# Minibinder variants against a bacterial DUF1579 domain-containing protein

Target, a bacterial DUF1579 domain-containing protein: MMQSFKSACLLIGMGLIGCAGTASAQQAAPPVCGQDVAPYSDFDFVIGEWDFFAADGQQIGTQTYSRREAGCLVVEDWSTFDGGTGTGMTFVDPATGLWRQVWMSPRFHIDYSGGLDETGAMVLEGRLHSNADGSEMQVRGVWAPQEDGSVRQEFWVRPDDTSDWAPLFVGYTRRR

Starting minibinder: DDDDDDDIALMIAAAFDEGAEVYVDYDPDEDGSITIIQITEENIIILTFSDKGIKITIIFFDDD

Predicted structure:
Amino acid sequence: MMQSFKSACLLIGMGLIGCAGTASAQQAAPPVCGQDVAPYSDFDFVIGEWDFFAADGQQIGTQTYSRREAGCLVVEDWSTFDGGTGTGMTFVDPATGLWRQVWMSPRFHIDYSGGLDETGAMVLEGRLHSNADGSEMQVRGVWAPQEDGSVRQEFWVRPDDTSDWAPLFVGYTRRR
Amino acid sequence: DDDDDDDIALMIAAAFDEGAEVYVDYDPDEDGSITIIQITEENIIILTFSDKGIKITIIFFDDD
């Protein structure tokens, strides 16, 4: 590294002091998670502010995905017009190399993990936990980017490993 | 008719085809429970969130 100031604080005026301190402050490495490469870019397609629609075309709420913590965290704010809410934190877990989401609502929370499938959809599987007593079921979430820029979201459920998956919910987001 | 359920029910569309029936009962004044019943040609899902936890039953129809 260099260094280097040879400052010549000349005279007058003002500006003399900036010579010494500012050069060092200008060099910062990029954040680890702020890279525009996989896996950190794999969920980029959800970032933004969205209207949320049920499968029948009725808008039922809104959803926002924001980057925080210098790209290491995707925060989701989800709400429905009749009072449902949820907040999600989604990130790459470096210990596993997988995407993980913890999604919290008043009645339950979800913790699931996964990554992109071969079609480019984000697929997470894990457990939904009751906030009341910790009872659980298994869940799968799918975010599938569509050619028109919308995102299809699927939510699948099953009681345990002995059951087949059943689809519970399909919705679509369109940018606001 | 029961207007309270209509006024506060969540509008969750049925899964993947037009034949699904979805019923949602939300009662914040009792135990805060919400029950979702989804009926399709392939299965019935009954899912309840309450202060007693989660209950889920899925009945798959056998059409073989």
């Amino acid at each position: 590294m260099m260094q280097s100031f040879k400052s010549a604080c000349l005279l007058i005026g003002m500006g003399l002091i900036g010579c010494a301190g500012t050069a060092s402050a200008q060099q910062a490495a990029p954040p680890v998670c702020g890279q525009d490469v996989a896996p950190y870019s794999d969920f980029d397609f959800v970032i933004g502010e969205w209207d949320f629609f049920a499968a029948d075309g009725q808008q039922i709420g809104t959803q926002t995905y924001s980057r925080r913590e210098a790209g290491c965290l995707v925060v989701e704010d989800w709400s429905t017009f009749d009072g449902g809410t949820g907040t999600g934190m989604t990130f790459v877990d470096p210990a596993t190399g997988l995407w993980r989401q913890v999604w919290m609502s008043p009645r339950f929370h979800i913790d699931y993990s996964g990554g992109l499938d071969e079609t480019g959809a984000m697929v997470l599987e894990g457990r939904l936990h009751s906030n009341a007593d910790g009872s659980e079921m298994q869940v799968r979430g799918v975010w599938a980017p569509q050619e028109d820029g919308s995102v299809r979201q699927e939510f699948w459920v099953r009681p345990d490993d002995t059951s087949d998956w059943a689809p519970l919910f399909v919705g679509y987001t369109r940018r606001r | 008719d029961d207007d309270d359920d209509d006024d506060i029910a969540l509008m969750i569309a049925a899964a993947f085809d037009e034949g699904a029936e979805v019923y949602v009962d939300y009662d914040p004044d009792e135990d805060g429970s919400i029950t979702i019943i989804q009926i399709t040609e392939e299965n019935i899902i009954i899912l309840t969130f309450s202060d007693k936890g989660i209950k889920i039953t899925i009945i798959f129809f056998d059409d073989d």

All structures and binding effects described here were predicted by computation, and none was measured.

## The loop after the helix

The first mutant carried F16E. Its predicted affinity came out behind that of the starting sequence, which remained the working design. Binder F16 had rested against target E154, W156 and P167, whereas the mutant could not be placed reliably on the target. Glutamate probably gave up aromatic packing while bringing a negative charge near target E154.

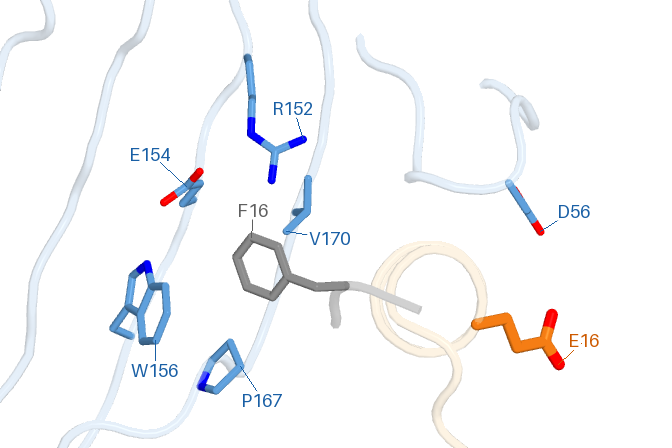
F16E laid onto the earlier pose, with the old side chain in gray, the new one in orange and target D56, R152, E154, W156, P167 and V170 in blue. These views use one predicted model apiece and draw its polar contacts as dashes; the description keeps to bonds found in a majority of the models.

## The strands and adjoining loops

Q38V and I54Q were made together, in the second and fourth strands. The modelled interface was likely worse than that of the working design. Binder Q38 had hydrogen-bonded to the backbone of target P167, while binder I54 had lain against target L128 and S130 and formed a backbone hydrogen bond to S135. The mutant's binding geometry was uncertain, and the loss could not be assigned to either edit.

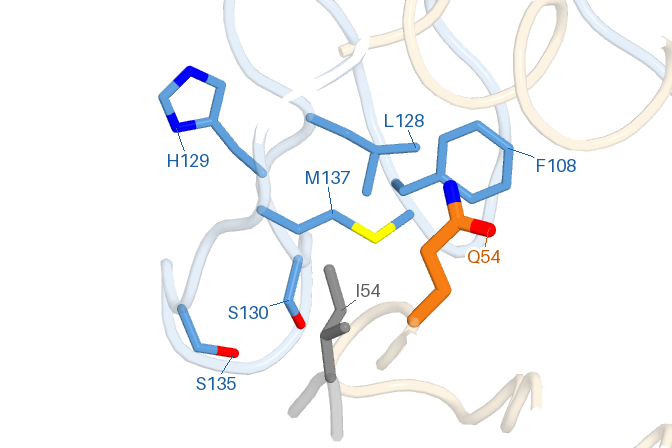
I54Q laid onto the earlier pose, among target F108, L128, H129, S130, S135 and M137.

Relative to the working design, Q38Y made the predicted interaction weaker. No dependable structure emerged to show what the tyrosine touched. Its rigid ring may have been unable to reproduce the hydrogen bond that the flexible glutamine had made to the backbone of target P167.

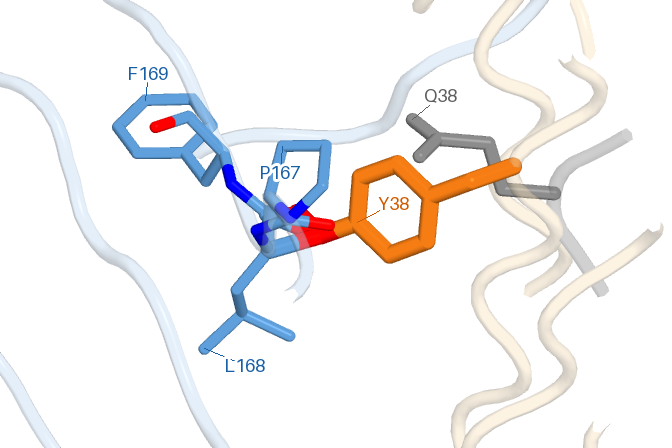
Q38Y beside target P167, L168 and F169.

For Q38F, the model estimated diminished binding. The new contacts were unresolved, but a phenylalanine side chain had no polar group to offer the backbone of target P167. Valine, tyrosine and phenylalanine had all appeared here in less favorable mutants, suggesting that the glutamine amide suited this exposed stretch of target backbone.

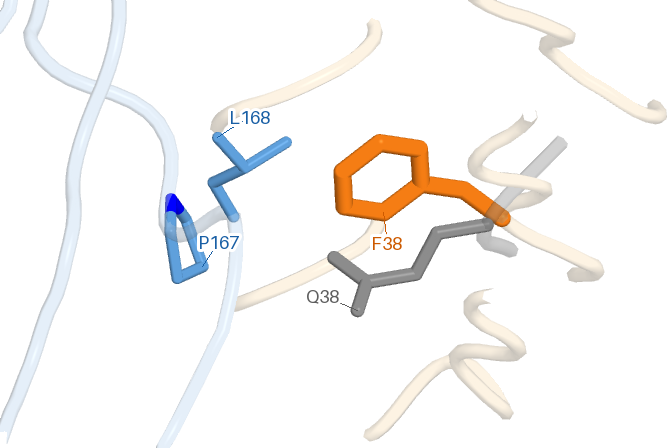
Q38F beside target P167 and L168.

The I34N mutant, altered in the second strand, was predicted to be a weaker binder than the working design. Binder I34 had leaned on target R107, and the mutant gave no trustworthy arrangement. Because arginine has a hydrocarbon stem beneath its charged tip, isoleucine may have been a better packing partner than the polar asparagine.

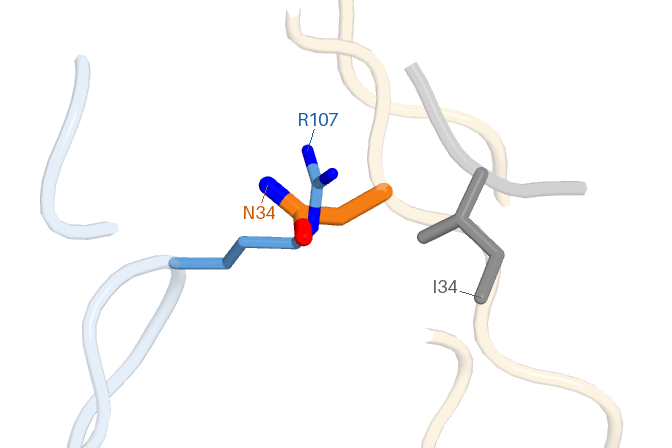
I34N superimposed on the earlier pose, next to target R107.

With the loop edit D51M, computed affinity fell behind that of the working design. Binder D51 had only grazed target A132, and the methionine's position was not established. So marginal a contact did not explain the result.

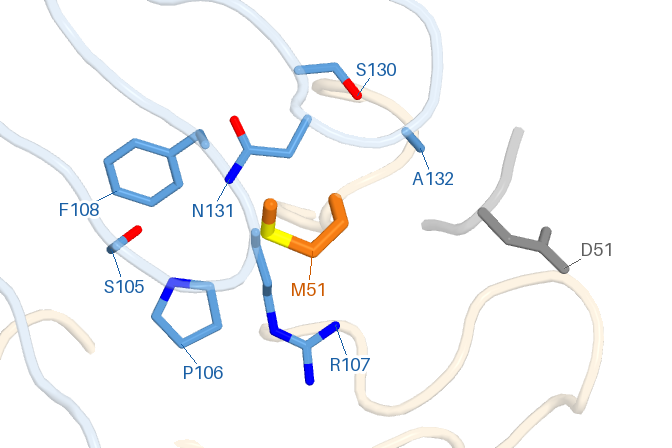
D51M laid onto the earlier pose, with target S105, P106, R107, F108, S130, N131 and A132.

I36Y and F49W together enlarged side chains in the second and third strands. The predicted interface was likely poorer than that of the working design. Binder I36 had made no consistent contact with the target, whereas binder F49 had sat against target F108. The mutant complex could not be modelled with confidence. Either larger ring might have crowded the interface or disturbed the binder's fold, but their effects were not separated.

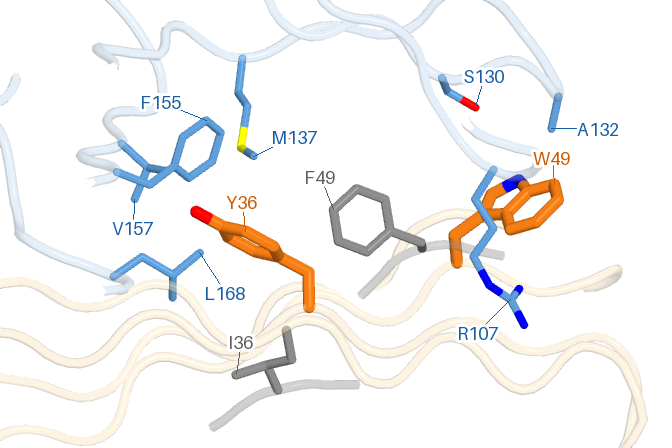
F49W and I36Y laid onto the earlier pose, with target R107, S130, A132, M137, F155, V157 and L168.

I56V, in the fourth strand, weakened the modelled interaction relative to the working design. Binder I56 had nestled against target M137, V157 and P159. Although the valine could not be located reliably, it was one carbon smaller and plausibly covered this nonpolar patch less completely.

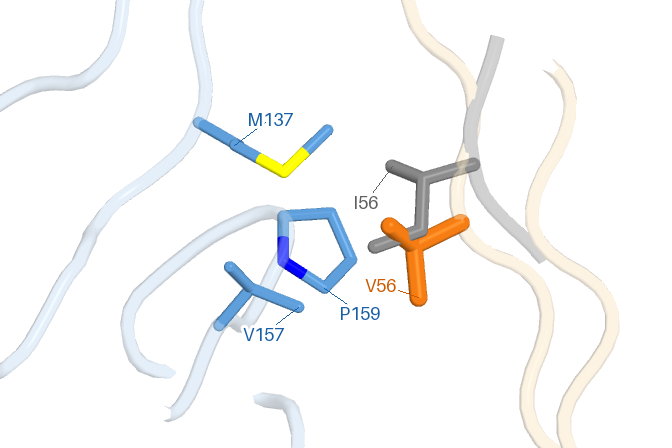
I56V with target M137, V157 and P159.

The third-strand edit L47Y was estimated to reduce binding. Binder L47 had contacted target M137, and no convincing placement was found for the mutant. A bulky ring ending in a hydroxyl may have fitted poorly where leucine had met the nonpolar methionine. The starting sequence remained the working design.

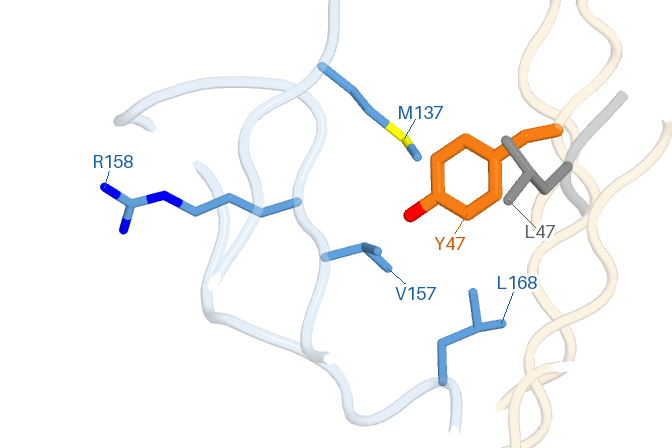
L47Y superimposed on the earlier pose, with target M137, V157, R158 and L168.

## The loops facing target R107

The G32N mutant was predicted to be a far stronger binder than the working design, and it took over that role. Binder G32 had formed a backbone hydrogen bond to target R107, and N32 kept the same bond, so the contacts did not account for the gain. One possibility was that replacing the flexible glycine steadied the loop in a shape suited to binding.

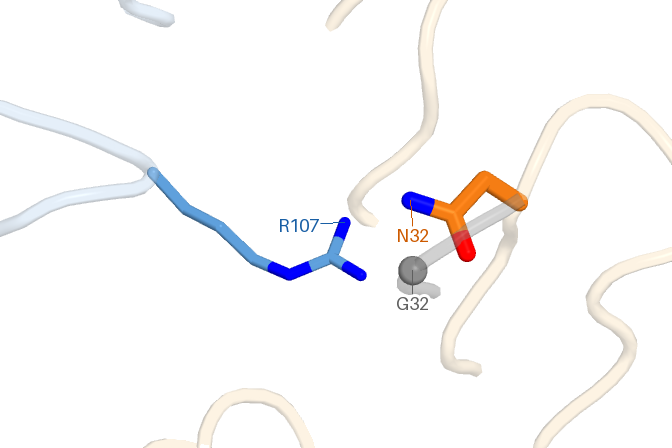
G32N next to target R107.

When S50F was added to the G32N design, predicted affinity came out far behind, and the edit was dropped. Binder S50 had lightly brushed target R107 and A132, while the mutant had no well-defined bound arrangement. The large ring may have clashed with the target or distorted the turn between the binder's third and fourth strands.

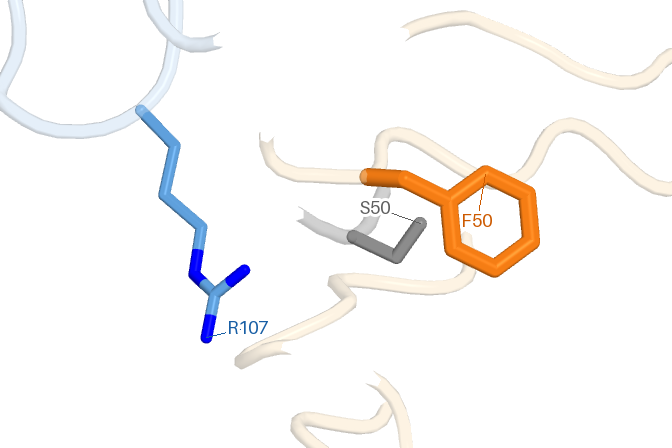
S50F laid onto the earlier pose, next to target R107.

## The helix and its neighboring loop

I12F in the helix was combined with D17A in the following loop. The modelled interface was likely better than that of the working design, and both edits were carried forward with G32N. Binder I12 had touched target L168, and F12 reached both L168 and F108. Binder D17 had lacked a stable partner, whereas A17 lay against target P167 and made a backbone-to-backbone hydrogen bond with L168.

Nearby, binder A14 moved from target F169 to I60, and binder A15 took up contact with F169. The larger ring plausibly bridged two hydrophobic target residues, and removing the aspartate charge may have let the loop approach the target backbone. Neither edit was tried alone, so the gain belonged to the pair.

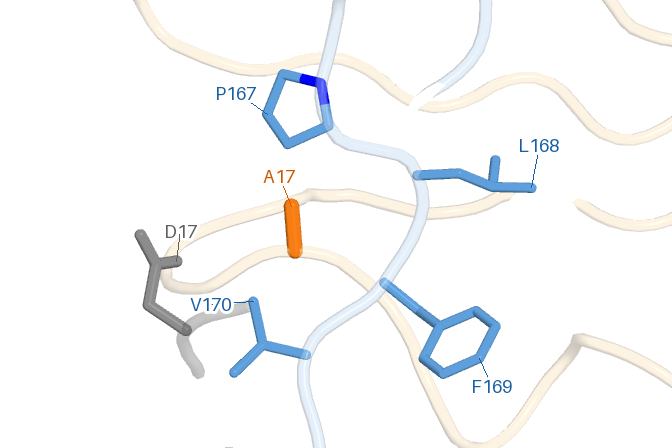
D17A with the old binder laid onto the new pose, beside target P167, L168, F169 and V170.

## The first and fourth strands

Y26H and F60L together made the predicted interaction far weaker than that of the working design, and neither was kept. Binder position 26 skimmed target R107 whether it held tyrosine or histidine. Binder F60 had spread across target D164, W165 and A166, but L60 retained only a glancing contact with D164. Reduced coverage of that target loop was a plausible cause, although a contribution from Y26H could not be excluded.

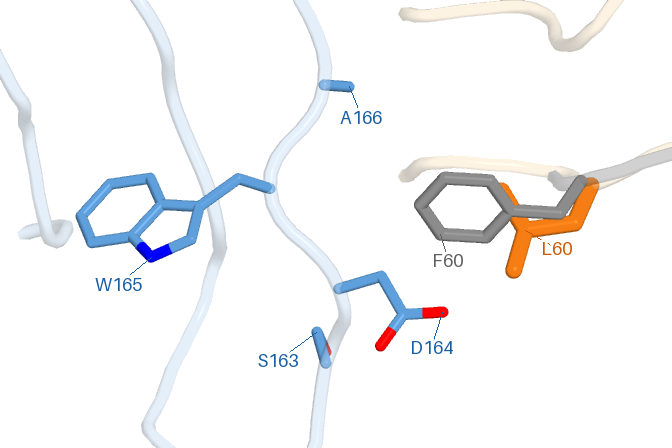
F60L with target S163, D164, W165 and A166.

## The two ends of the helix

For F16P, the model estimated a large boost in binding, and the mutant became the working design. By this stage binder F16 had only faint contacts with target A55, L168, F169 and V170, and P16 kept similarly light ones with the last three.

The larger changes lay elsewhere. Binder D7 gained a salt bridge to target R107, and binder I8 settled against target G84 and T85. Binder M11 lost its contact with target F108, binder I34 left target R107, and binder Q38 lost its hydrogen bond to the backbone of target P167. Proline, which restricts the backbone, may have reshaped the exit from the helix and reseated the binder. Glutamate, tried here in the starting sequence, would have imposed no such constraint.

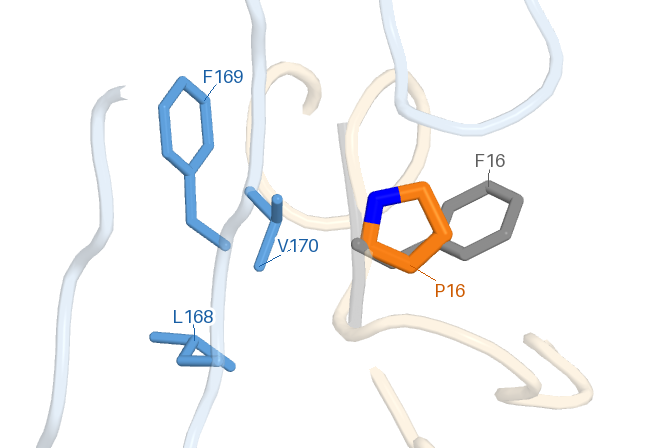
F16P beside target L168, F169 and V170.

The D6H mutant, altered just before the helix, was about the same as the working design in predicted binding and was not adopted. Aspartate and histidine both rested on target G83. Since glycine offered only backbone to lean on, this contact apparently depended little on the binder residue's charge or shape.

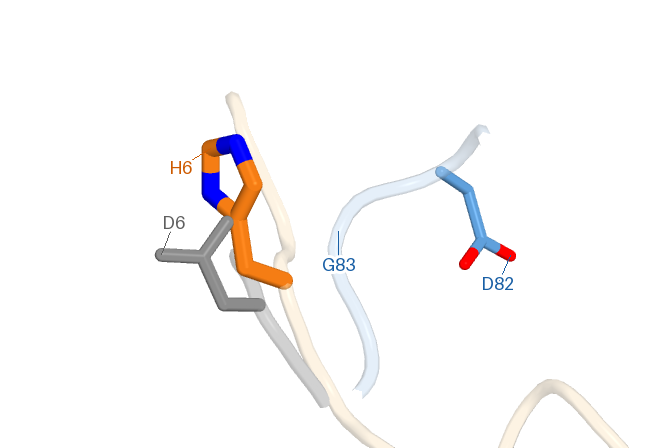
D6H beside target D82 and G83.

## The ends of the third and fourth strands

With N43Y, in the third strand, computed affinity came out roughly even with that of the working design, which was retained. Binder N43 had scarcely reached target A166 and P167, whereas Y43 pressed against both and hydrogen-bonded to the P167 backbone. Binder E18 also gained contact with target V170, but binder F60 lost contact with target W165. These gains and losses may have cancelled.

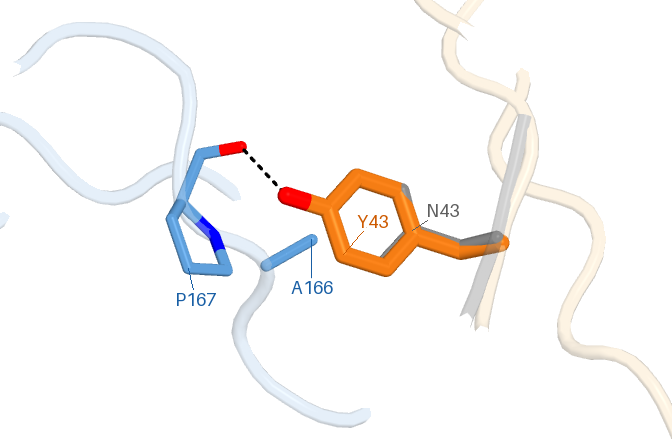
N43Y with target A166 and P167.

I54Q, made on its own, gave a predicted interface likely equal to that of the working design, and isoleucine was kept. Binder I54 had touched target S130 and made a backbone hydrogen bond to S135. Q54 hydrogen-bonded to the backbone of target L128, S130 and S135 and lay against S130, S135 and M137. In addition, binder F49 met target L128 and binder D51 formed a salt bridge with target R107, while binder F60 again lost target W165.

The cost of stripping water from the amide may have offset its new bonds. The result also pointed toward Q38V as the liability in the earlier double mutant, though only tentatively, because the surrounding sequence had since changed.

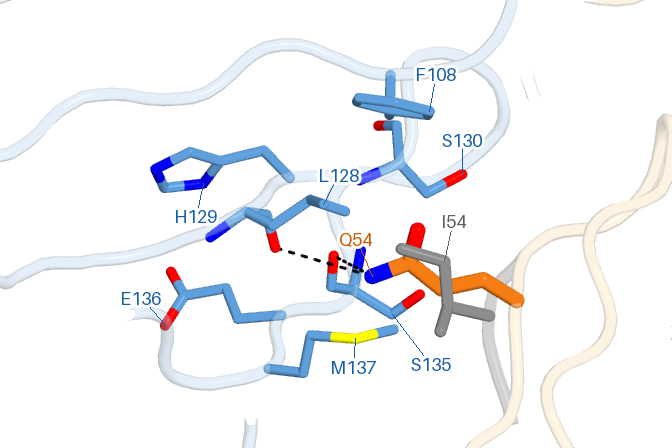
I54Q among target F108, L128, H129, S130, S135, E136 and M137.

## The whole interface

The best design of the series carried I12F, F16P, D17A and G32N. It was predicted to bind far better than the starting sequence, and its interface was modelled with confidence.

Final minibinder: DDDDDDDIALMFAAAPAEGAEVYVDYDPDEDNSITIIQITEENIIILTFSDKGIKITIIFFDDD

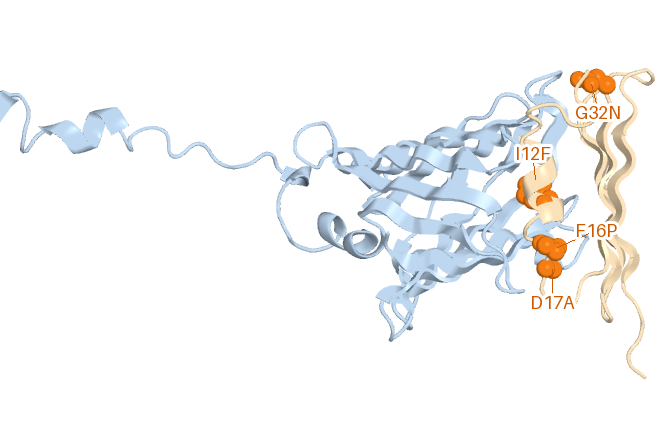
The whole final complex, with the target in pale blue, the binder in pale orange and the side chains that differ from the start as orange spheres.

The predictions favored a binder that covered the target's hydrophobic surface with both helix and strands. On the helix, binder I8 met a patch including target W103 and F108, binder M11 met target W78 and F169, and the aromatic binder F12 spanned target F108, F155, L168 and F169. On the strands, the aliphatic binder residues I45, L47, I56 and I58 together covered target M137, V157, P159, A166 and L168. Phenylalanines flanked them, with binder F49 against target R107 and F108 and binder F60 across target D164 to A166.

Among polar contacts, the predictions favored pairing with the target's backbone and arginines. The small binder residues A15 and A17, on either side of a proline, made backbone hydrogen bonds with target V170 and L168, respectively, and the amide of binder Q38 now also bonded to the L168 backbone. Target R107 was met by the acidic binder D7 and the backbone of binder N32, and target R152 by binder E18. Binder positions 6, 43 and 54 tolerated the alternatives tried singly, although extra hydrogen bonds at the last two brought no clear predicted benefit.

The predictions disfavored aromatic rings at binder positions 38, 47 and especially 50, a shorter side chain at 56 and, in the starting sequence, glutamate at 16, asparagine at 34 and methionine at 51. The pairs Q38V with I54Q, I36Y with F49W and, most markedly, Y26H with F60L were also disfavored. Overall, they favored preserving the side chains of the strands while adjusting the helix and loops, where an edit could matter greatly even when its own contacts hardly changed.